# Mutational analysis of a nanobody designed against a clostridial L7Ae family protein

Target, a ribosomal protein L7Ae family protein from Clostridia: MNEKILSFLGLARRAGRLSLGFDPAVDAMIHGRSRLLLLCNDLSERSRSKILKIVERTKTETISLNISMNEVGMAIGKTSGIISVDDEGFAKKLVMLCNDMTGGN

Starting binder, a nanobody (VHH): QVQLQESGGGLVQAGGSLRLSCAASGYTFSILRMGWYRQAPGKEREFVAAIFGLGTTVYADSVKGRFTISRDNAKNTVYLQMNSLKPEDTAVYYCAAATIFDLNNPYWGQGTQVTVSS

Modelled complex:
């Protein structure tokens, strides 16, 4: 559930493998460091539209979380609606965790 | 209105191989992710494998090392090569595709039956 995703995000943050917020995430995507982009469920439509244009260009795998910015902030110590996972191993595990929750949606 | 058409299912002896295909059509947005799910009788649908637009692959632990997902991006077609099949792999296999517009609401195919006899 969300708790497993949030716990794993905390691990990825401590490992230095997250880029948080619009500008760091875009930098990671454009320069090929991003392996997975996560969008919180309360990201503004304007911010979502802006980041998805970059996703379309870069083809970065992207998942919309059923997790709020506040929940992310409590788990990783920084409130952010846009999270780039810059490590293939962490990204693959997060995709597996998210698919268990969104695979039947 | 993405439409997904699976093919390649059938009956195979344990230890055998099958190759599934899924072709996408009718899309107006980029298809970002394609993948395979399966549902055995009396069980919930479970994830099998996915391939991202940049080619990264992810597999469920139960199929890792036996199944290989690949993608022809020019045709938006995904393949699932299934080797060393076991009776436990018996299920209806569904293709799924997520567009940039509907990241959490993938489009689904109608499914193709795979039956592995002992």
């Amino acid at each position: 559930m969300n708790e497993k995703i949030l716990s794993f995000l905390g691990l990825a943050r401590r490992a230095g493998r997250l880029s948080l917020g619009f500008d760091p995430a875009v930098d990671a995507m454009i320069h090929g460091r991003s392996r997975l982009l996560l969008l919180c469920n309360d990201l503004s439509e304007r911010s979502r539209s802006k980041i998805l244009k970059i996703v379309e260009r870069t083809k970065t795998e992207t998942i919309s979380l059923n997790i709020s910015m506040n929940e992310v902030g409590m788990a990783i110590g920084k409130t952010s609606g846009i999270i780039s996972v810059d490590d293939e191993g962490f990204a693959k595990k997060l995709v597996m965790l998210c698919n268990d929750m969104t695979g039947g949606n | 209105q993405v439409q997904l058409q699976e093919s390649g299912g059938g009956l195979v002896q344990a230890g055998g191989s099958l190759r599934l295909s899924c072709a996408a059509s009718g899309y107006t947005f980029s298809i970002l992710r394609m993948g395979w799910y399966r549902q055995a009788p009396g069980k919930e649908r479970e994830f099998v494998a996915a391939i991202f637009g940049l080619g990264t692959t992810v597999y469920a632990d139960s199929v890792k090392g036996r199944f290989t997902i690949s993608r022809d991006n020019a045709k938006n077609t995904v393949y699932l090569q299934m080797n060393s099949l076991k009776p436990e792999d018996t299920a209806v296999y569904y293709c799924a595709a997520a567009t940039i517009f509907d990241l959490n609401n993938p489009y689904w195919g109608q499914g193709t039956q795979v039956t592995v006899s002992s």

The site combined helices, strands and loops of the target. In the starting complex, the binder's CDR1 lay against target Glu56, Lys59, Glu61 and Thr62, with a salt bridge between binder Arg33 and target Glu61. CDR2 reached the target helix bearing Lys92 and Val95, CDR3 met target Leu52, Val55, Thr62 and Ser64, and the framework touched the target's C-terminal region. Residues are numbered sequentially along each chain, without an antibody numbering scheme.

All structures and outcomes below were computed, and remain plausible predictions untested by experiment.

## 1. Lysine in place of Phe52

The starting binder was the first working design. Lysine replaced its CDR2 residue Phe52, which rested against target Glu61 and Val95. In the model, this mutation appeared to leave the binder worse at binding the target. No reliable binding orientation emerged. Although lysine can pair with glutamate, its flexible, charged chain was probably a poor substitute for a ring beside the target's valine.

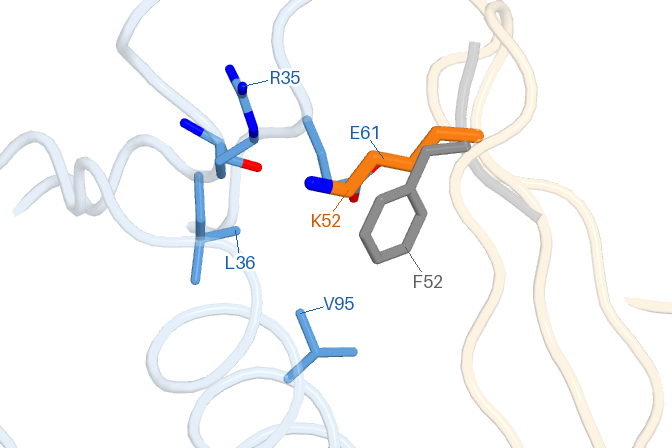
Lysine (orange) in place of binder Phe52 (gray), overlaid on the earlier pose, with target Arg35, Leu36, Glu61 and Val95 in blue. In every panel, a dashed line is a polar contact in that particular model; the text follows the consensus of the predictions, so the two can differ.

## 2. Arginine in place of Phe52

The same binder ring, next to target Glu61 and Val95, was exchanged for arginine. With this mutation, the modelled complex seemed more loosely bound. Its geometry was uncertain, but even a flat charged group apparently could not stand in for a nonpolar ring.

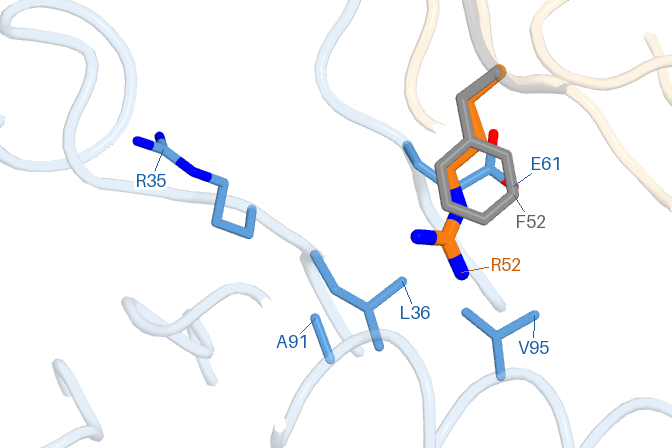
Arginine in place of binder Phe52, overlaid on the earlier pose near target Arg35, Glu61, Ala91 and Val95.

## 3. Tyrosine in place of Phe52

Here tyrosine was examined, adding a hydroxyl to the binder ring that touched target Glu61 and Val95. Predicted binding was diminished by it. The binder could not be placed with confidence. Aromatic character alone seemed insufficient, perhaps because the hydroxyl lacked room or a hydrogen-bonding partner.

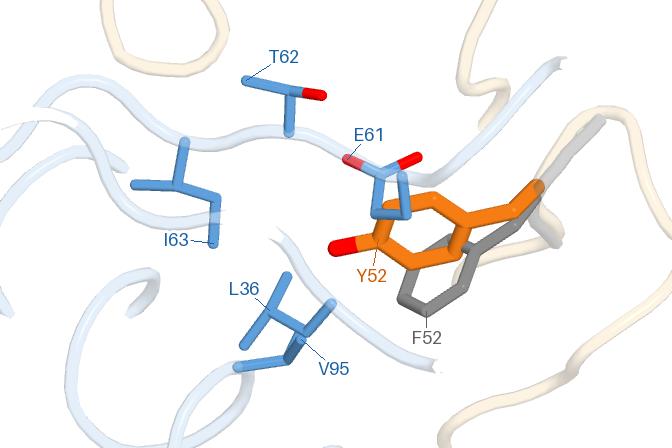
Tyrosine in place of binder Phe52, overlaid on the earlier pose near target Glu61, Ile63 and Val95.

## 4. Lysine in place of Leu103

Lysine replaced CDR3 Leu103, which lay against target Thr62. This variant was predicted to bind the target worse. Its contacts could not be assigned, although the cost of partly burying a charge against the target strand was a plausible cause.

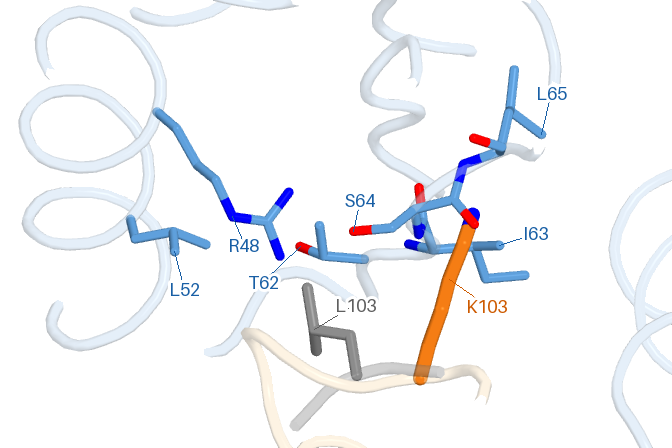
Lysine in place of binder Leu103, overlaid on the earlier pose near target Arg48, Leu52, Thr62 and Ser64.

## 5. Glycine in place of Ser30 and serine in place of Leu32

Two CDR1 side chains were shortened. Binder Ser30 had hydrogen-bonded to target Glu56 and Lys59, and binder Leu32 had touched target Lys59, Glu61 and Thr62. Compared with the working design, the binder carrying Gly30 and Ser32 showed a loss of predicted affinity. No well-defined complex resulted. Lost hydrogen bonds, reduced packing or a more flexible loop could each have contributed.

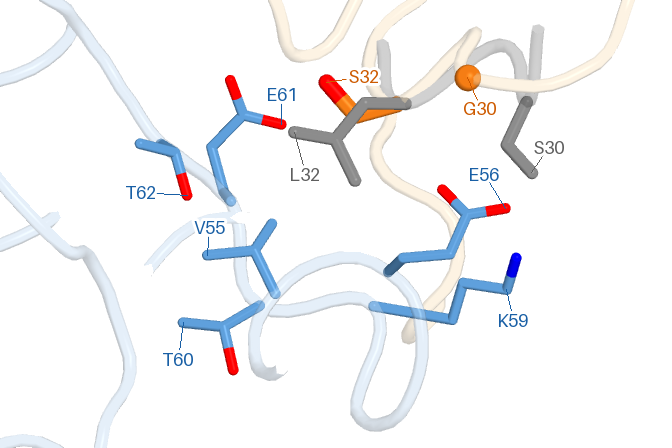
Glycine and serine in place of binder Ser30 and Leu32, overlaid on the earlier pose near target Glu56, Lys59, Glu61 and Thr62.

## 6. Phenylalanine in place of Ile100

Phenylalanine replaced CDR3 Ile100, which contacted Leu52 and Val55 on a target helix. In the model, the mutation appeared to leave the binder far better at binding the target, and this variant became the working design.

The new ring lay against target Glu56, and the binder shifted. The backbone of binder Phe29 gained a hydrogen bond to target Lys59, while binder Arg33 now touched target Met101 and hydrogen-bonded to its backbone. Binder Ser30 lost its bond to target Lys59, and binder Leu32 and Phe47 parted from target Thr62 and Met96, respectively. A broad ring can cover the aliphatic part of a glutamate, but the benefit may have owed as much to the reseating of the whole interface.

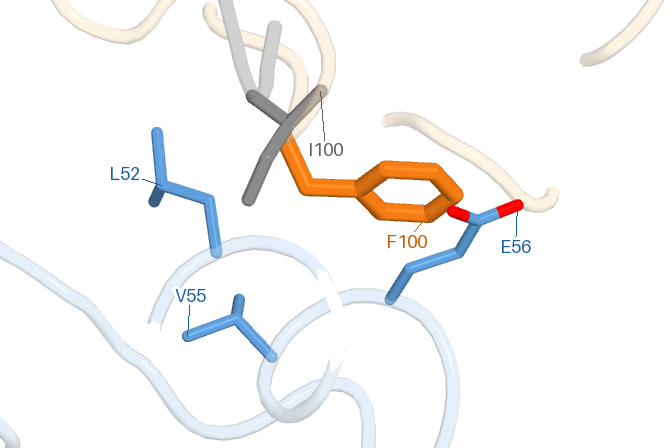
Phenylalanine in place of binder Ile100, with target Leu52, Val55 and Glu56.

## 7. Leucine in place of Ile31 and isoleucine in place of Leu103

Two binder residues were exchanged for their isomers: Ile31, whose backbone hydrogen-bonded to target Lys59, and Leu103, which touched target Thr62. With both mutations, the modelled complex seemed far more loosely bound than the new working design. No dependable pose was found. Since size and hydrophobicity were conserved, side-chain branching probably mattered at one or both positions.

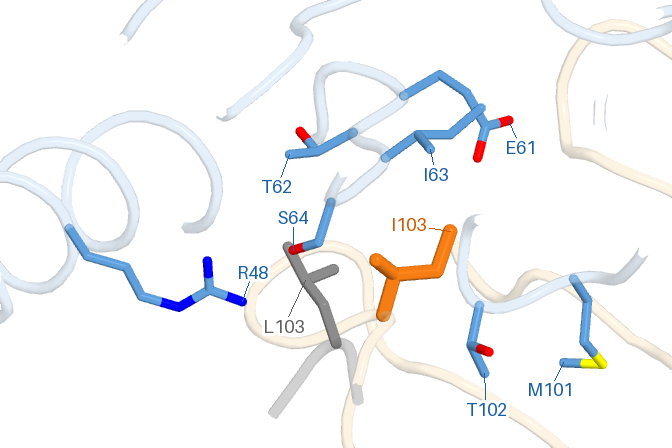
Isoleucine in place of binder Leu103, overlaid on the earlier pose near target Thr62, Ile63 and Ser64.

## 8. Methionine in place of Gly53 and glycine in place of Val58

Here Met53 and Gly58 were examined together in CDR2. The backbone of binder Gly53 had hydrogen-bonded to target Glu61, and binder Val58 had rested on target Val95. Predicted binding was greatly diminished by the pair. The binder's position was unresolved. Methionine may have crowded a close backbone approach, or glycine may have removed useful hydrophobic contact.

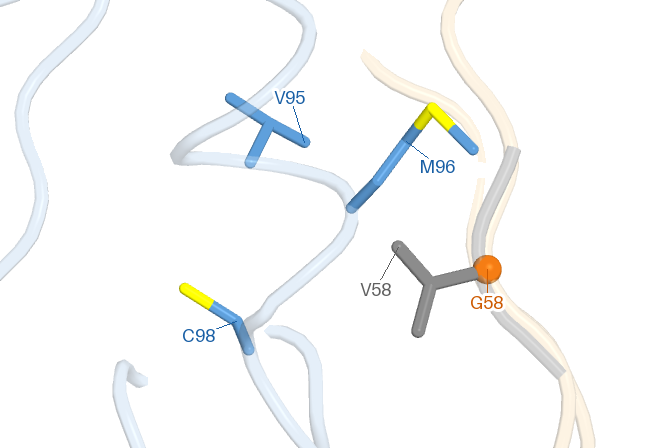
Glycine in place of binder Val58, overlaid on the earlier pose near target Val95, Met96 and Cys98.

## 9. Alanine in place of Gly53

Alanine added only a methyl group to binder Gly53, whose backbone bonded to target Glu61. The variant was expected to bind the target far worse.

The alanine only grazed target Lys59, the backbone hydrogen bond disappeared, and the binder moved. Binder Arg33 and Tyr37 lost their hold on target Met101. New contacts, including a hydrogen bond from binder Tyr37 to target Asn99, evidently did not compensate. The loop probably needed the small size or backbone freedom of glycine.

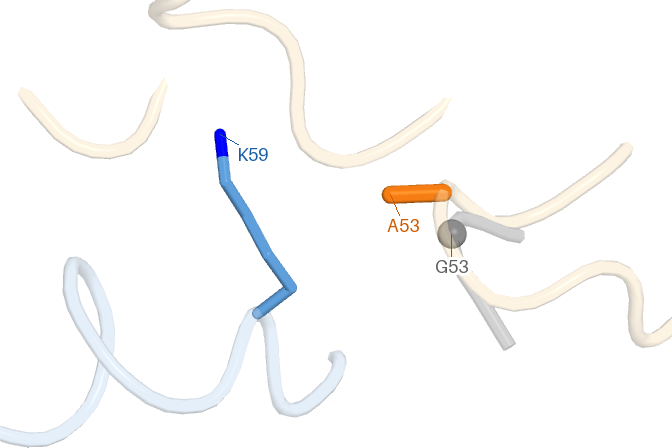
Alanine in place of binder Gly53 near target Lys59, with the old binder overlaid on the new pose.

## 10. Leucine in place of Phe52 and valine in place of Leu103

Both mutations introduced smaller hydrophobic residues. In the working design, binder Phe52 touched target Glu61, Ile63, Val95 and Met101, and binder Leu103 touched target Thr62. By comparison, the binder carrying Leu52 and Val103 showed a large loss of computed affinity.

The leucine retained target Glu61 and Val95 but no longer reached Ile63 or Met101, whereas the valine met target Thr62, Ile63 and Ser64. Binder Thr56 gained a hydrogen bond to target Glu88, but binder Tyr37 and Ala96 separated from target Met101. Looser packing around that methionine was a likely cause, though neither mutation could be singled out.

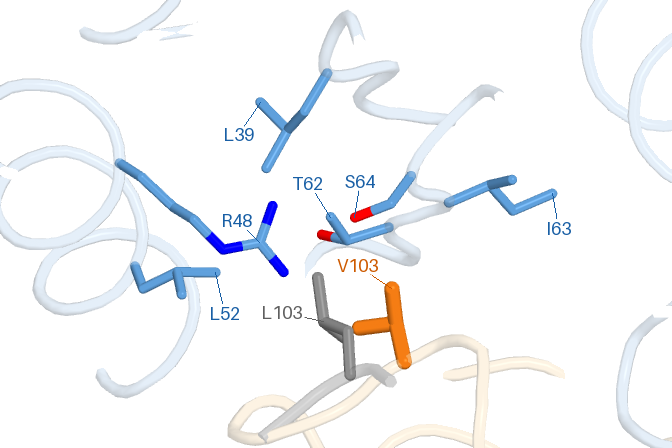
Valine in place of binder Leu103, with target Leu52, Thr62, Ile63 and Ser64.

## 11. Tyrosine in place of Arg33 and glutamate in place of Ala96

Binder Arg33 formed a salt bridge with target Glu61 and hydrogen-bonded to the backbones of target Thr62 and Met101. Both it and binder Ala96 pressed against that methionine. In the model, introducing Tyr33 and Glu96 appeared to leave the binder far worse at binding the target. No trustworthy complex was obtained. Tyrosine could not preserve the salt bridge, and glutamate probably placed a charge in nonpolar surroundings.

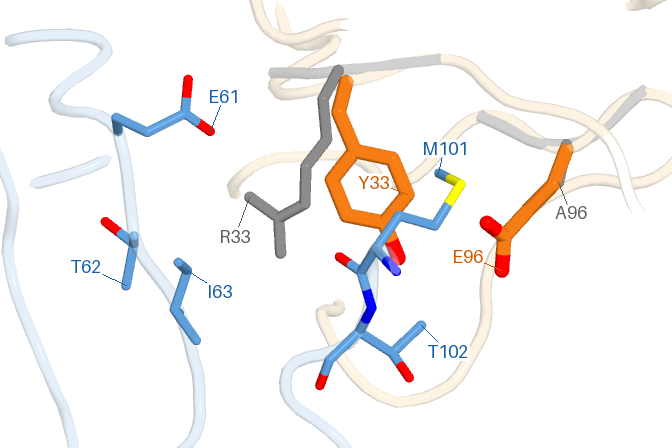
Tyrosine and glutamate in place of binder Arg33 and Ala96, overlaid on the earlier pose near target Glu61, Thr62 and Met101.

## 12. Tyrosine in place of Ile31 and phenylalanine in place of Leu103

Aromatic residues replaced binder Ile31, whose backbone bonded to target Lys59, and binder Leu103, which adjoined target Thr62. With these mutations, the predicted complex seemed much more loosely bound. Its contacts were indeterminate, but one or both rings may have been too bulky.

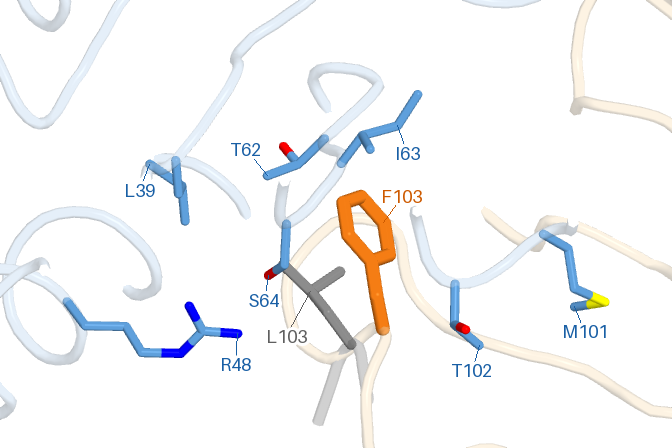
Phenylalanine in place of binder Leu103, overlaid on the earlier pose near target Leu39, Arg48, Thr62 and Ser64.

## 13. Aspartate in place of Asn104

Here aspartate was examined in place of CDR3 Asn104, which only brushed target Arg48, Ser64 and Thr102. Modelled binding was sharply diminished by it. The binder found no settled position, and such light original contacts did not explain the size of the loss.

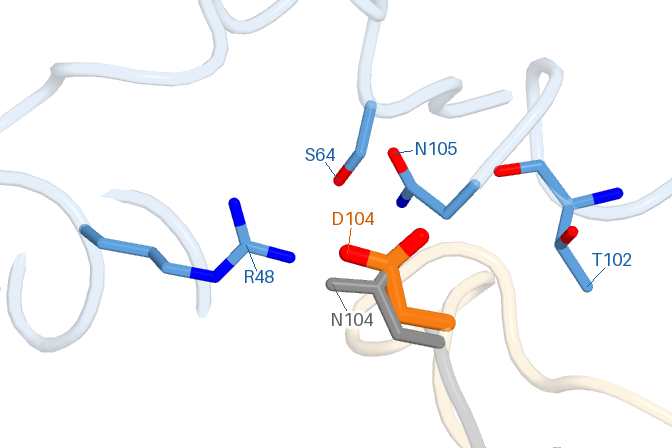
Aspartate in place of binder Asn104, overlaid on the earlier pose near target Arg48, Ser64, Thr102 and Asn105.

## 14. Phenylalanine in place of Gly35

Phenylalanine replaced binder Gly35, which made marginal contact with target Met101. The variant was predicted to bind the target far worse. Its placement was unreliable, but the ring may have filled space that the target's methionine needed.

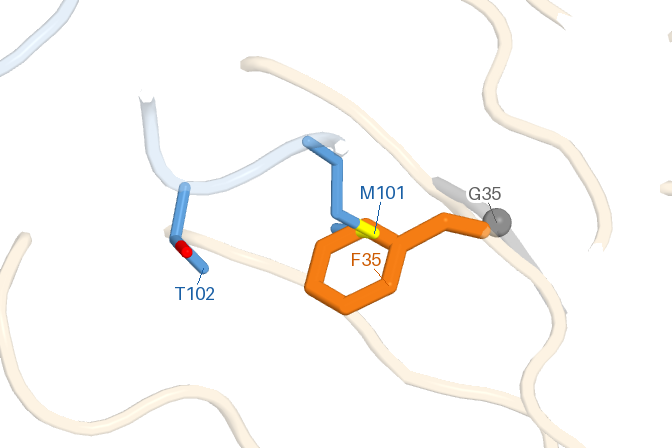
Phenylalanine in place of binder Gly35, overlaid on the earlier pose near target Met101 and Thr102.

## 15. Valine in place of Arg33 and histidine in place of Phe52

Binder Arg33 made polar contacts with target Glu61, Thr62 and Met101, while binder Phe52 lay among target Glu61, Ile63, Val95 and Met101. Relative to the working design, the binder carrying Val33 and His52 showed a large loss of predicted affinity. No clear binding mode remained. Removing the arginine's polar network and introducing a smaller, more polar ring were both plausible causes.

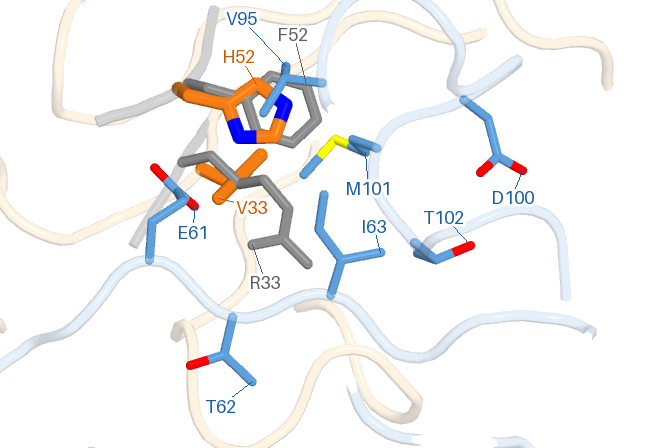
Valine and histidine in place of binder Arg33 and Phe52, overlaid on the earlier pose near target Glu61, Ile63, Val95 and Met101.

## 16. Tryptophan in place of Thr28

Tryptophan replaced CDR1 Thr28, which scarcely reached target Lys59. In the model, this appeared to leave the binder much worse at binding the target. The complex was poorly defined, and the contacts offered no explanation.

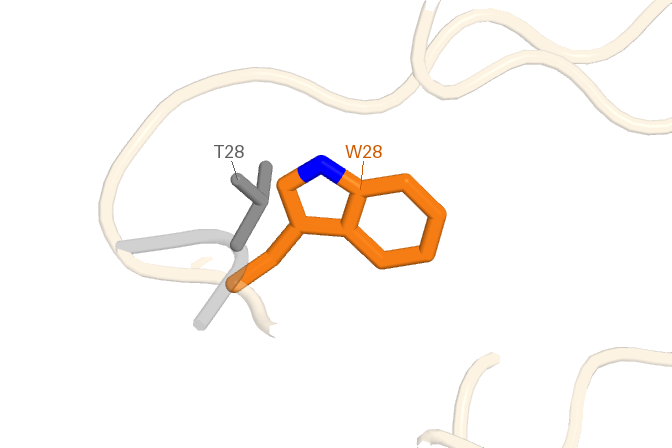
Tryptophan in place of binder Thr28, overlaid on the earlier pose, with no target residue near enough to draw.

## 17. Tyrosine in place of Phe52, in the Phe100 background

Tyrosine again replaced binder Phe52, which by now touched target Ile63 and Met101 as well as Glu61 and Val95. With this mutation, the computed complex seemed far more loosely bound. No convincing orientation emerged. As in design 3, the hydroxyl probably fitted poorly against a largely nonpolar patch.

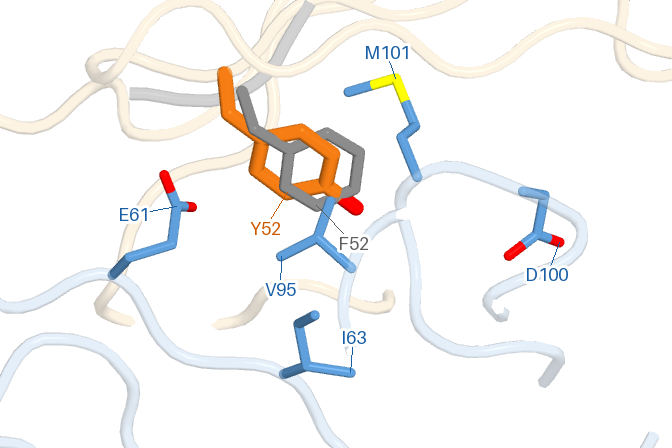
Tyrosine in place of binder Phe52, overlaid on the earlier pose near target Glu61, Ile63, Val95 and Met101.

## 18. Arginine in place of Leu54 and isoleucine in place of Ala98

Here binder Arg54 and Ile98 were examined together. CDR2 Leu54 had rested on target Ala91 and Lys92, and CDR3 Ala98 had only just reached target Met101. Predicted binding was enhanced by the pair, and both mutations joined Phe100 in the working design.

The arginine formed a salt bridge with target Glu88 and lay against target Arg35, despite their like charges. The isoleucine packed against target Met101. Binder Val58 also gained contact with target Asn99, and binder Leu103 with target Ser64. The new charge pair, fuller enclosure of the methionine, or both may have accounted for the gain.

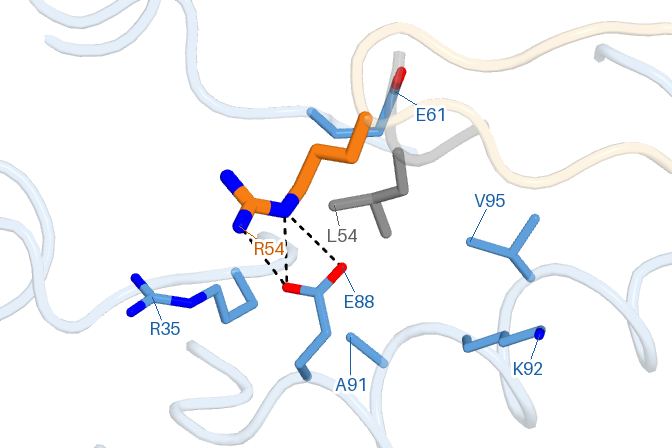
Arginine in place of binder Leu54, with target Arg35, Glu88, Ala91 and Lys92.

## 19. Tyrosine in place of Gly53

Tyrosine replaced binder Gly53, whose backbone still bonded to target Glu61. This variant was expected to bind the target far worse than the updated working design.

The ring lay against target Lys59, but the backbone bond was lost. Binder Arg33 also lost its hydrogen bond to target Met101, and binder Phe47 traded target Asp100 and Met101 for Met96. As with alanine, a side chain here seemed to disturb both the approach to target Glu61 and the contacts around target Met101.

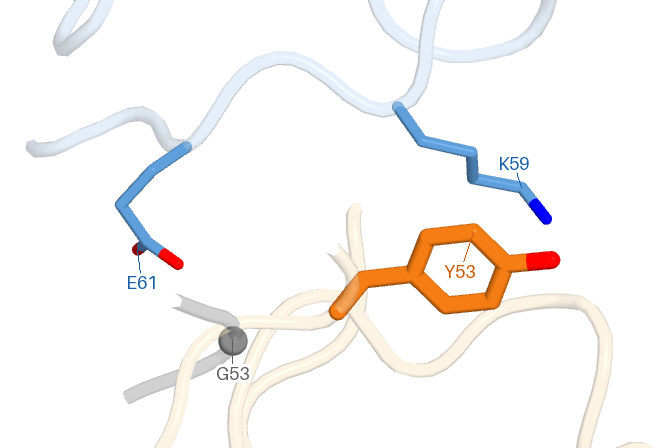
Tyrosine in place of binder Gly53, with target Lys59 and Glu61.

## Final design and preferences of the target

Design 18 was the best overall and was predicted to bind far better than the starting nanobody. It carried arginine in place of Leu54, isoleucine in place of Ala98 and phenylalanine in place of Ile100.

Final sequence: QVQLQESGGGLVQAGGSLRLSCAASGYTFSILRMGWYRQAPGKEREFVAAIFGRGTTVYADSVKGRFTISRDNAKNTVYLQMNSLKPEDTAVYYCAAITFFDLNNPYWGQGTQVTVSS

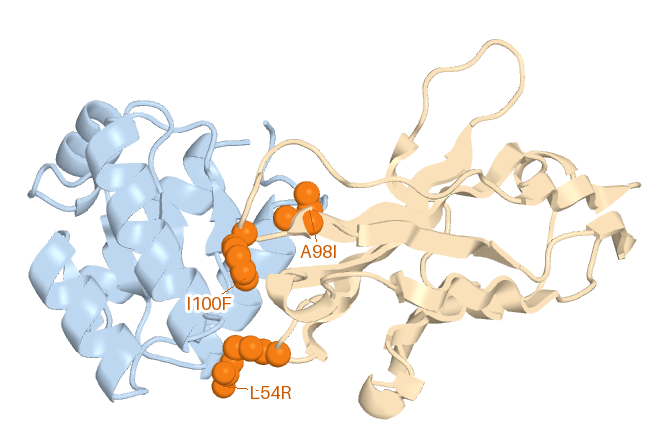
The final complex, with the target in pale blue, the binder in pale orange and side chains differing from the start as orange spheres.

The predictions favored a binder that held target Lys59 through Thr62 with polar contacts while enclosing target Met101. Binder Arg33 linked these regions through its salt bridge and hydrogen bonds, supported by the backbones of binder Phe29, Ile31 and Gly53. Binder Tyr37, Phe47, Ala50, Ala96 and Ile98 gave the methionine a largely hydrophobic lining, with Gly35 apparently leaving it room.

Elsewhere on the binder, the predictions favored phenylalanine at 52 against target Ile63 and Val95, glycine at 53, phenylalanine at 100 against target Glu56, and leucine at 103 against the target strand. Arginine at 54, facing target Glu88, was favored together with isoleucine at 98, although neither was tested alone.

The predictions argued against a charge or hydroxyl at binder position 52, a side chain at 53, lysine at 103, aspartate at 104, and large rings at 28 or 35. Replacing binder Arg33 was also disfavored, though only in paired mutations. New contacts elsewhere did not appear to repay a weaker hold on target Glu61 or Met101.